Researcher: The binder covers a mostly helical patch of the Clp protease adaptor ClpS, where exposed hydrophobic side chains lie among charged ones.

The target sequence is: MGGIVTWPYKVESQPRAESIEFKPTPLEQVTGEIWDTVLLDDDDHTYDYVIGMLHAIFGYPHMKCFLLTRQVDTSGRVIVFRGCKKDAEWGRDAILNYGRDPLLERSKGSMKAIIEQFS

The starting minibinder is: MRKKKLTKEDLELAKEIFKEYEEYFIKLMGRKPSKEDYIEAAAEYAEEYGFDDFDELIDYWAN

Predicted starting complex, target first:
């Protein structure tokens, strides 16, 4: 949610616009190491939470979010993003910081995520 | 390969997943999926699993 609808405007460049919007380098354009963001299962989060989180962080369509959620539930882990290291780290950090949604009063915290080098 | 055809077993699994997804969609959106929603879901499913032909999925679901 964020709650912020507009950025404070300054004469100089906007300082954090790209850190708010996830705009990854397309995988076919990545030159060098390829990294995965891996979501790890736990017992403390519902399907609704995970689907909503993946949609909010990565902007994926709901079917994709649903499939990834189903995969982590059944396999204990799922690759939720593949790209350059910077983008994979962004995805990991966004997952690690997601869990205190003020609308989920019984939220116990964020899910766990790691990055792994693919190539 | 990146592109593969749906087998009978692939189609049966997809039907089960789409039933689960439809229930989730209704809960989330408060309405049944439209034809466009089914087309979008089928395209995403095919992309995720590398299928190049999802017309059977759409045809089944649209019925």
């Amino acid at each position: 949610m964020g709650g912020i609808v507009t950025w404070p405007y300054k004469v100089e460049s906007q300082p954090r616009a790209e850190s708010i919007e996830f705009k990854p380098t397309p995988l076919e354009q990545v030159t060098g190491e390829i990294w995965d963001t891996v979501l790890l299962d736990d017992d403390d989060h519902t399907y609704d939470y995970v689907i909503g989180m993946l949609h909010a962080i990565f902007g994926y369509p709901h079917m994709k979010c649903f499939l990834l959620t189903r995969q982590v539930d059944t396999s204990g882990r799922v690759i939720v993003f593949r790209g350059c290291k910077k983008d994979a780290e962004w995805g990991r950090d966004a997952i690690l910081n997601y869990g205190r949604d003020p609308l989920l009063e019984r939220s116990k915290g964020s899910m766990k995520a790691i990055i792994e080098q693919f190539s | 390969m990146r592109k593969k055809k749906l087998t009978k077993e692939d189609l049966e699994l997809a039907k089960e997943i789409f039933k689960e997804y439809e229930e989730y969609f209704i809960k989330l959106m408060g309405r049944k999926p439209s034809k466009e929603d089914y087309i979008e879901a089928a395209a995403e499913y095919a992309e995720e699993y590398g299928f190049d032909d999802f017309d059977e999925l759409i045809d089944y679901w649209a019925n």

How do they meet?

Modeller: Every structure and binding outcome here is inferred by computation, not measured. From the binder's first helix, Tyr21 rests against target His62, Met63 and Phe66, and Tyr24 against target Ile51 and Phe66. Its second helix covers target Pro61, Met63 and Leu67.

Researcher: The opening round puts E20Q in the binder's first helix and A41V in its second. What happens?

Modeller: The predicted effect is negative. Binder Gln20 still touches target Phe66, but the salt bridge to target Arg70 becomes a hydrogen bond. Binder Val41 meets target Met63, as alanine does. Either lost charge or added bulk could be responsible.

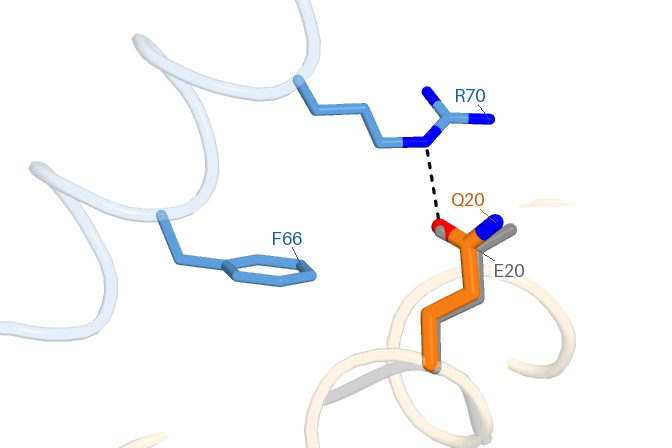
E20Q beside target Phe66 and Arg70, with the old side chain gray, the new one orange and target residues blue. Here and below, any dashes link polar atoms that lie close in one sampled model; the discussion ignores those that don't recur across predictions.

Researcher: What about Y21L with E44K?

Modeller: A large predicted loss, with no reliable placement of the binder. Leucine removes the ring lying against target His62, Met63 and Phe66, while lysine brings positive charge near target Lys64. Both are plausible causes.

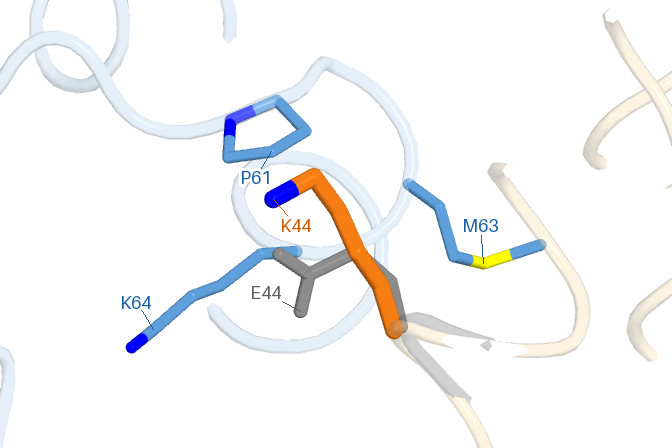
E44K laid onto the earlier pose, with target Pro61, Met63 and Lys64.

Researcher: And I17K with E20Q?

Modeller: This is expected to be a much weaker binder, and its position is uncertain. Binder Ile17 normally touches target Leu67 and Arg70. A lysine there may repel that arginine just as the binder gives up the glutamate that pairs with it.

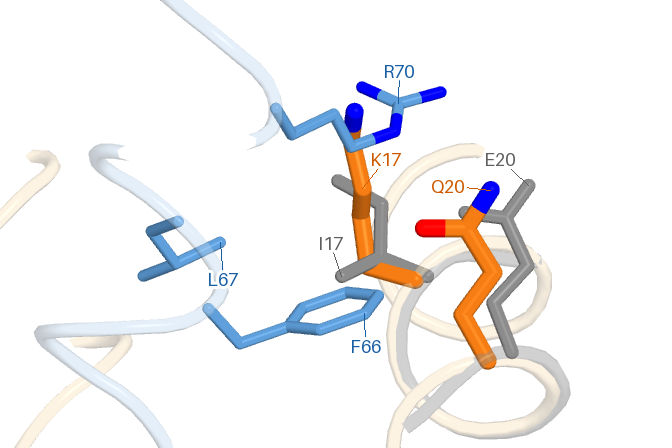
I17K and E20Q laid onto the earlier pose, with target Phe66, Leu67 and Arg70.

Researcher: How does A41V fare with E44W?

Modeller: It is predicted to bind far worse, again without a dependable pose. Both original residues touch target Met63, so enlarging them together may crowd it.

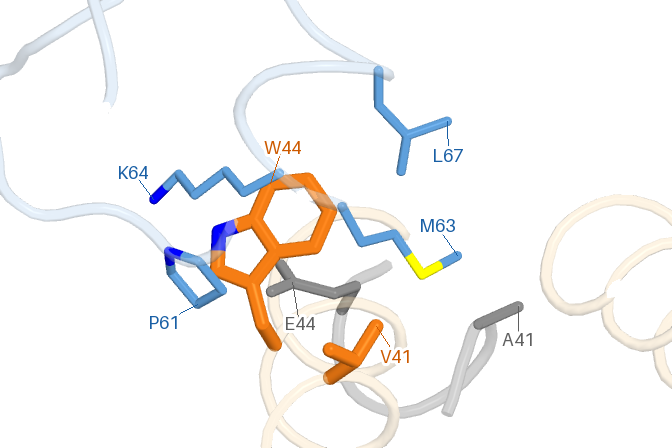
E44W and A41V near target Pro61, Met63, Lys64 and Leu67.

Researcher: What do E44S and E48V do in the second helix?

Modeller: They give a predicted gain, and both carry forward. Binder Ser44 keeps target Met63 and trades target Pro61 for Lys64. Binder Val48 keeps target Leu67 and also reaches that lysine, which now forms a salt bridge with binder Glu47. Shorter, uncharged side chains may let the helix settle more snugly, though neither substitution can be credited alone.

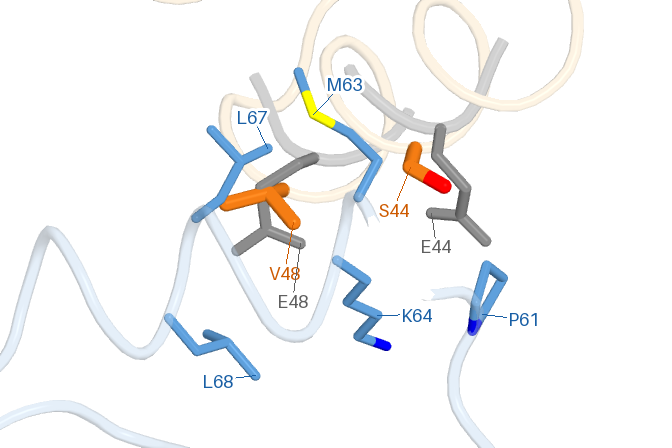
E44S and E48V with target Pro61, Met63, Lys64, Leu67 and Leu68.

Researcher: On that design, what about R2P and M29F?

Modeller: The predicted effect is positive, so both stay. Binder position 2, in a loop, has no lasting target contact either way. In the first helix, Phe29 reaches target His62, whereas methionine has no stable partner, and binder Tyr21 gains a hydrogen bond to the backbone of target Met63. Packing between rings is a likely contributor, but it is not isolated.

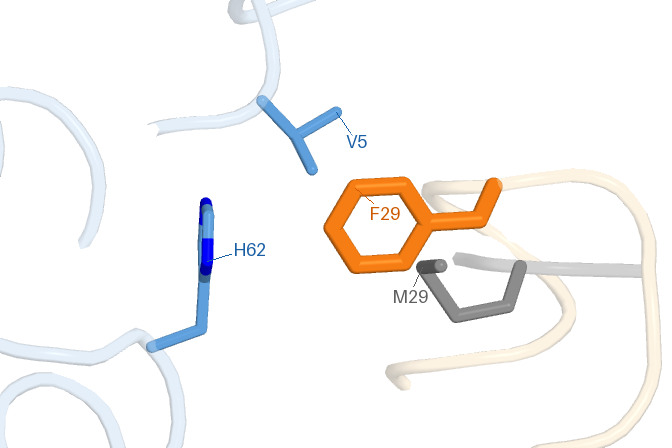
M29F with target Val5 and His62.

Researcher: And F29M with S44E, restoring two starting residues?

Modeller: That is predicted to bind worse than the best design so far. Binder Met29 lets go of target His62, and binder Glu44 returns from target Lys64 to Pro61. Binder Glu47 also loses its salt bridge, suggesting that position 44 influences how its neighbours sit.

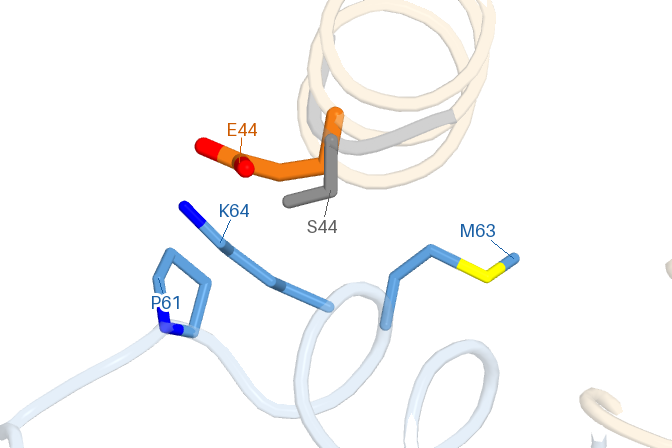
S44E with target Pro61, Met63 and Lys64.

Researcher: What comes of A14S and K27R in the first helix?

Modeller: This is expected to be a stronger binder, and both are kept. Binder position 14 makes no persistent target contact before or after. Binder Arg27 pairs with target Asp48, as lysine does, while binder Tyr21 loses its hydrogen bond to the target backbone. Arginine's broad charged group may suit the carboxylate, but the contacts do not clearly explain the gain.

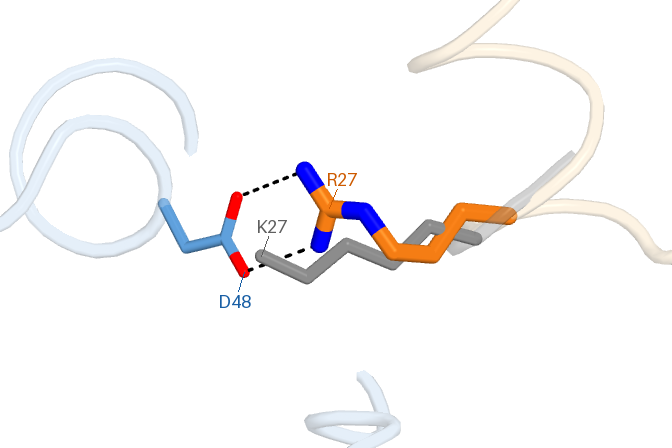
K27R with target Asp48.

Researcher: How about Y24F and A41K?

Modeller: The predicted loss is large, and no trustworthy pose emerges. Phenylalanine removes the hydroxyl from a ring that lies on target Ile51 and Phe66. Lysine puts a long, charged chain where alanine meets hydrophobic target Met63. That seems the harsher change, but the two are not separated.

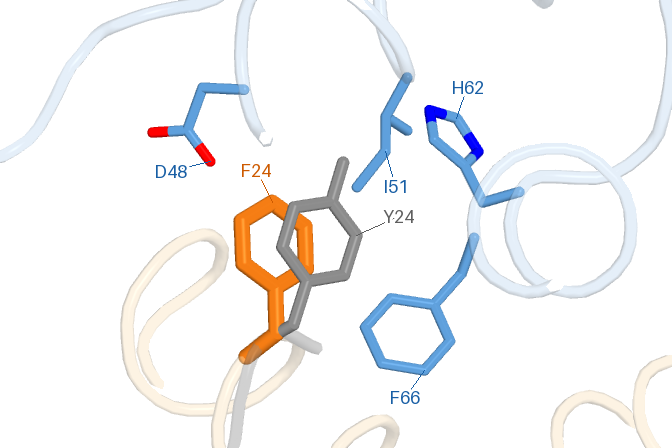
Y24F laid onto the earlier pose, with target Asp48, Ile51, His62 and Phe66.

Researcher: And R27A with A41L?

Modeller: The predicted effect is strongly negative. Binder Ala27 cannot form the salt bridge to target Asp48. Binder Leu41 still meets target Met63, yet other contacts with target Pro61, His62 and Phe66 disappear, as though the larger side chain props the surfaces apart.

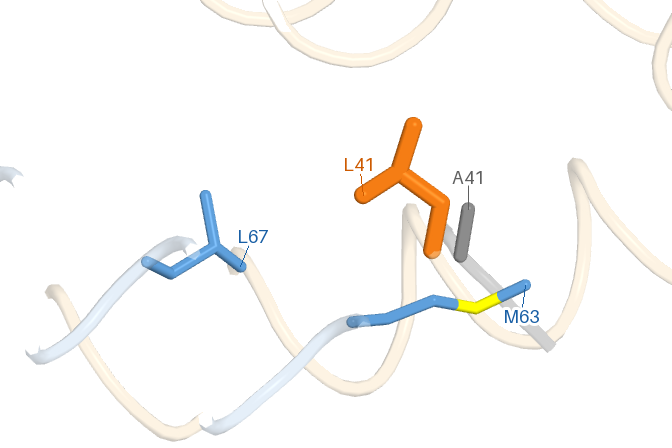
A41L with target Met63 and Leu67.

Researcher: What does the round with L28F and Y45H give?

Modeller: A predicted loss. Binder Phe28 keeps target His62 and adds target Tyr9, while binder His45 retains the tyrosine's contacts with target Met63 and Leu67. The binder shifts, and the smaller, more polar histidine may cover that hydrophobic pair less well. Extra contacts need not mean a better fit.

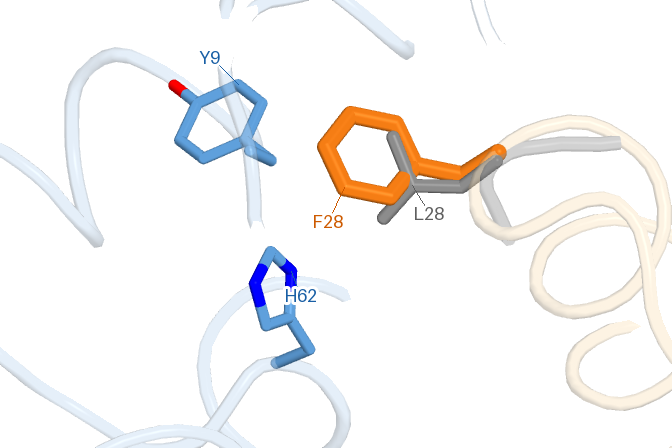
L28F with target Tyr9 and His62, the old binder laid onto the new pose.

Researcher: What about E20W with Y45F?

Modeller: The variant is expected to be a weaker binder. Binder Trp20 touches target Ile51 and Phe66 but forfeits the salt bridge to target Arg70, and binder Phe45 keeps only target Leu67. Binder Ile17 gains contacts, but binder Tyr21 and Tyr24 both leave target Phe66, perhaps displaced by the tryptophan.

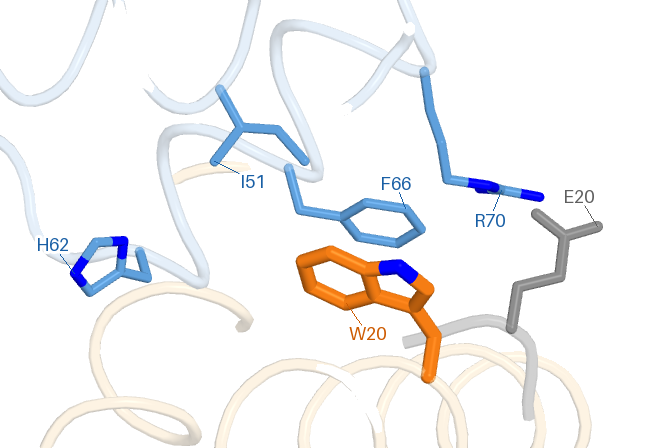
E20W with target Ile51, His62, Phe66 and Arg70.

Researcher: And E20Y with A41I?

Modeller: It is predicted to bind worse. Binder Tyr20 only grazes target Phe66 and has no charge to offer target Arg70. Binder Ile41 stays on target Met63, so its added size brings no new partner.

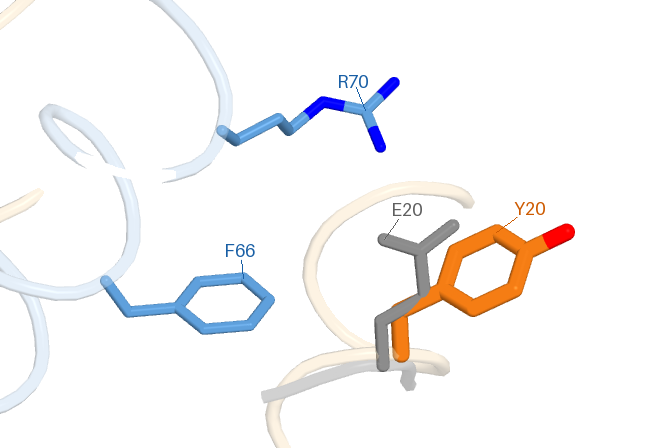
E20Y with target Phe66 and Arg70.

Researcher: How do L28I and E40N fare?

Modeller: Predicted binding is about unchanged, and neither is adopted. Binder Ile28 leaves target His62 and just brushes target Asp48, while binder Asn40 drops the contact with target Pro61. Binder Phe18 picks up target Met63, which may compensate, or the lost contacts may matter little.

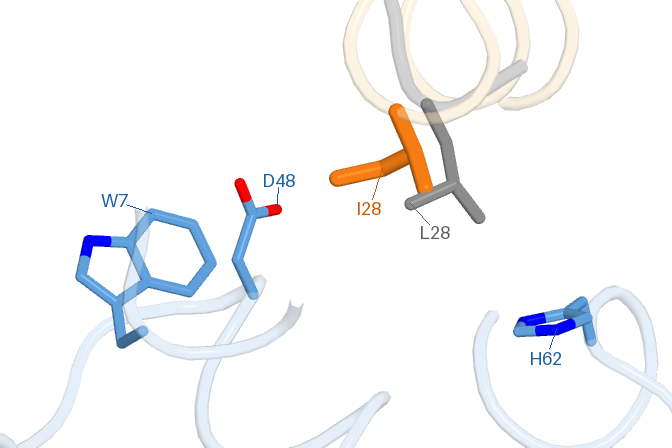
L28I with target Trp7, Asp48 and His62.

Researcher: What happens with E20W and L28P?

Modeller: They bring a large predicted loss. Binder Trp20 keeps target Phe66 without the salt bridge, binder Pro28 loses target His62, and binder Tyr45 comes off target Met63. Since the His62 contact appears dispensable in the previous round, proline's tendency to disrupt helices may matter more.

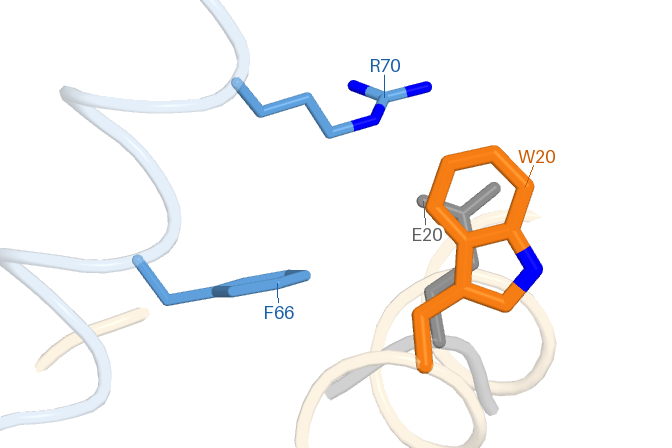
E20W with target Phe66 and Arg70.

Researcher: And S44D with Y45A?

Modeller: This is predicted to bind much worse. Binder Asp44 touches only target Lys64, and binder Ala45 scarcely reaches target Leu67, so neither covers target Met63. The first helix gains some contacts, but its Tyr21 and Phe29 leave target His62 and its Arg27 parts from target Asp48. Removing a large ring may unsettle both helices.

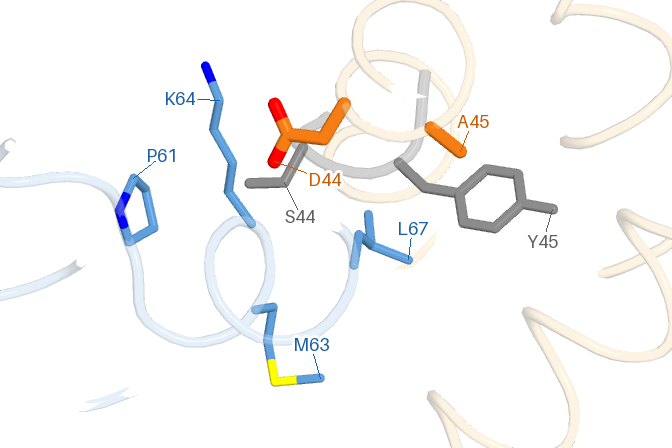
S44D and Y45A with target Pro61, Met63, Lys64 and Leu67.

Researcher: What about F29L with E47L?

Modeller: Here the predicted effect is negative. Binder Leu29 gives up target His62 for a glancing contact with target Val5, and binder Leu47 cannot pair with target Lys64. The binder moves, possibly because each helix loses a hold.

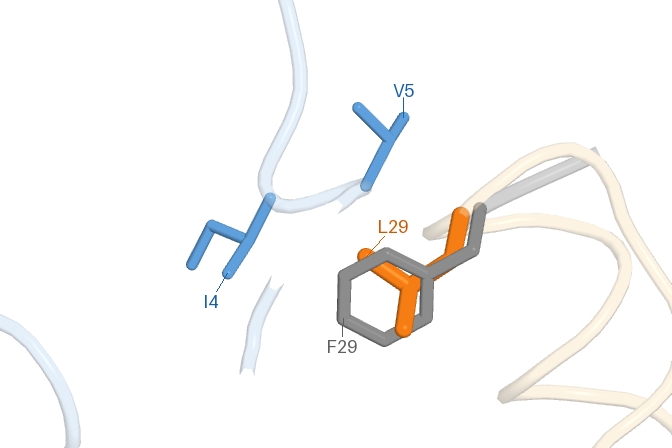
F29L with target Ile4 and Val5, the old binder laid onto the new pose.

Researcher: And E20W with A41I?

Modeller: A weaker binder is expected. Binder Trp20 hardly meets target Phe66 and lacks the salt bridge, while binder Ile41 remains against target Met63. As with tyrosine, a ring seems a poor replacement for glutamate, although the isoleucine may share the blame.

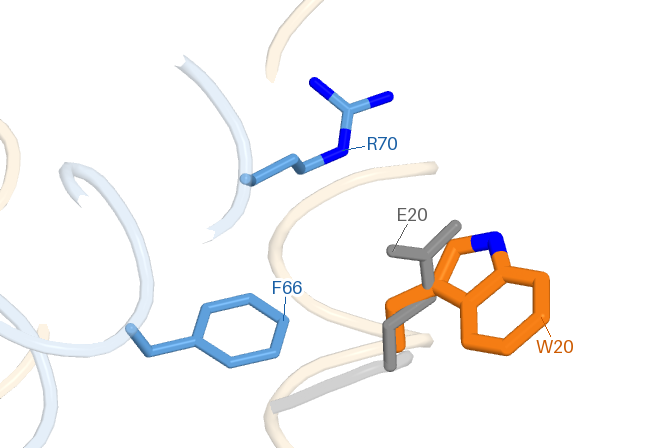
E20W beside target Phe66 and Arg70.

Researcher: Which design is best overall?

Modeller: The one carrying R2P, A14S, K27R, M29F, E44S and E48V. It is predicted to bind far better than the start, with a confidently modelled interface.

Its sequence is: MPKKKLTKEDLELSKEIFKEYEEYFIRLFGRKPSKEDYIEAAASYAEVYGFDDFDELIDYWAN

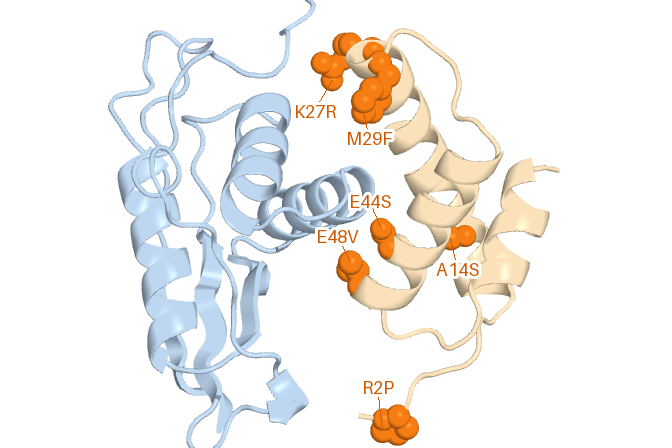
The final complex, with the target pale blue, the binder pale orange and side chains that differ from the start as orange spheres.

Researcher: What does this target want from a binder?

Modeller: The predictions favor a hydrophobic centre rich in rings. Binder Tyr21, Tyr24 and Phe29 together cover target Ile51, His62, Met63 and Phe66, while binder Tyr45, Val48 and Tyr49 gather on target Leu67. Around them, the predictions favor complementary charges: binder Glu20 for target Arg70, binder Arg27 for target Asp48, and binder Glu47 for target Lys64. Beside target Met63, they favor small side chains, namely binder Ala41 and Ser44.

Because substitutions come in pairs, single-position preferences remain inferences. Still, every variant that replaces binder Glu20 or enlarges Ala41 is predicted to bind worse. The predictions also discourage lysine at binder position 17, bulky or charged residues at 44, proline within the first helix, and removing the rings at 21, 29 or 45.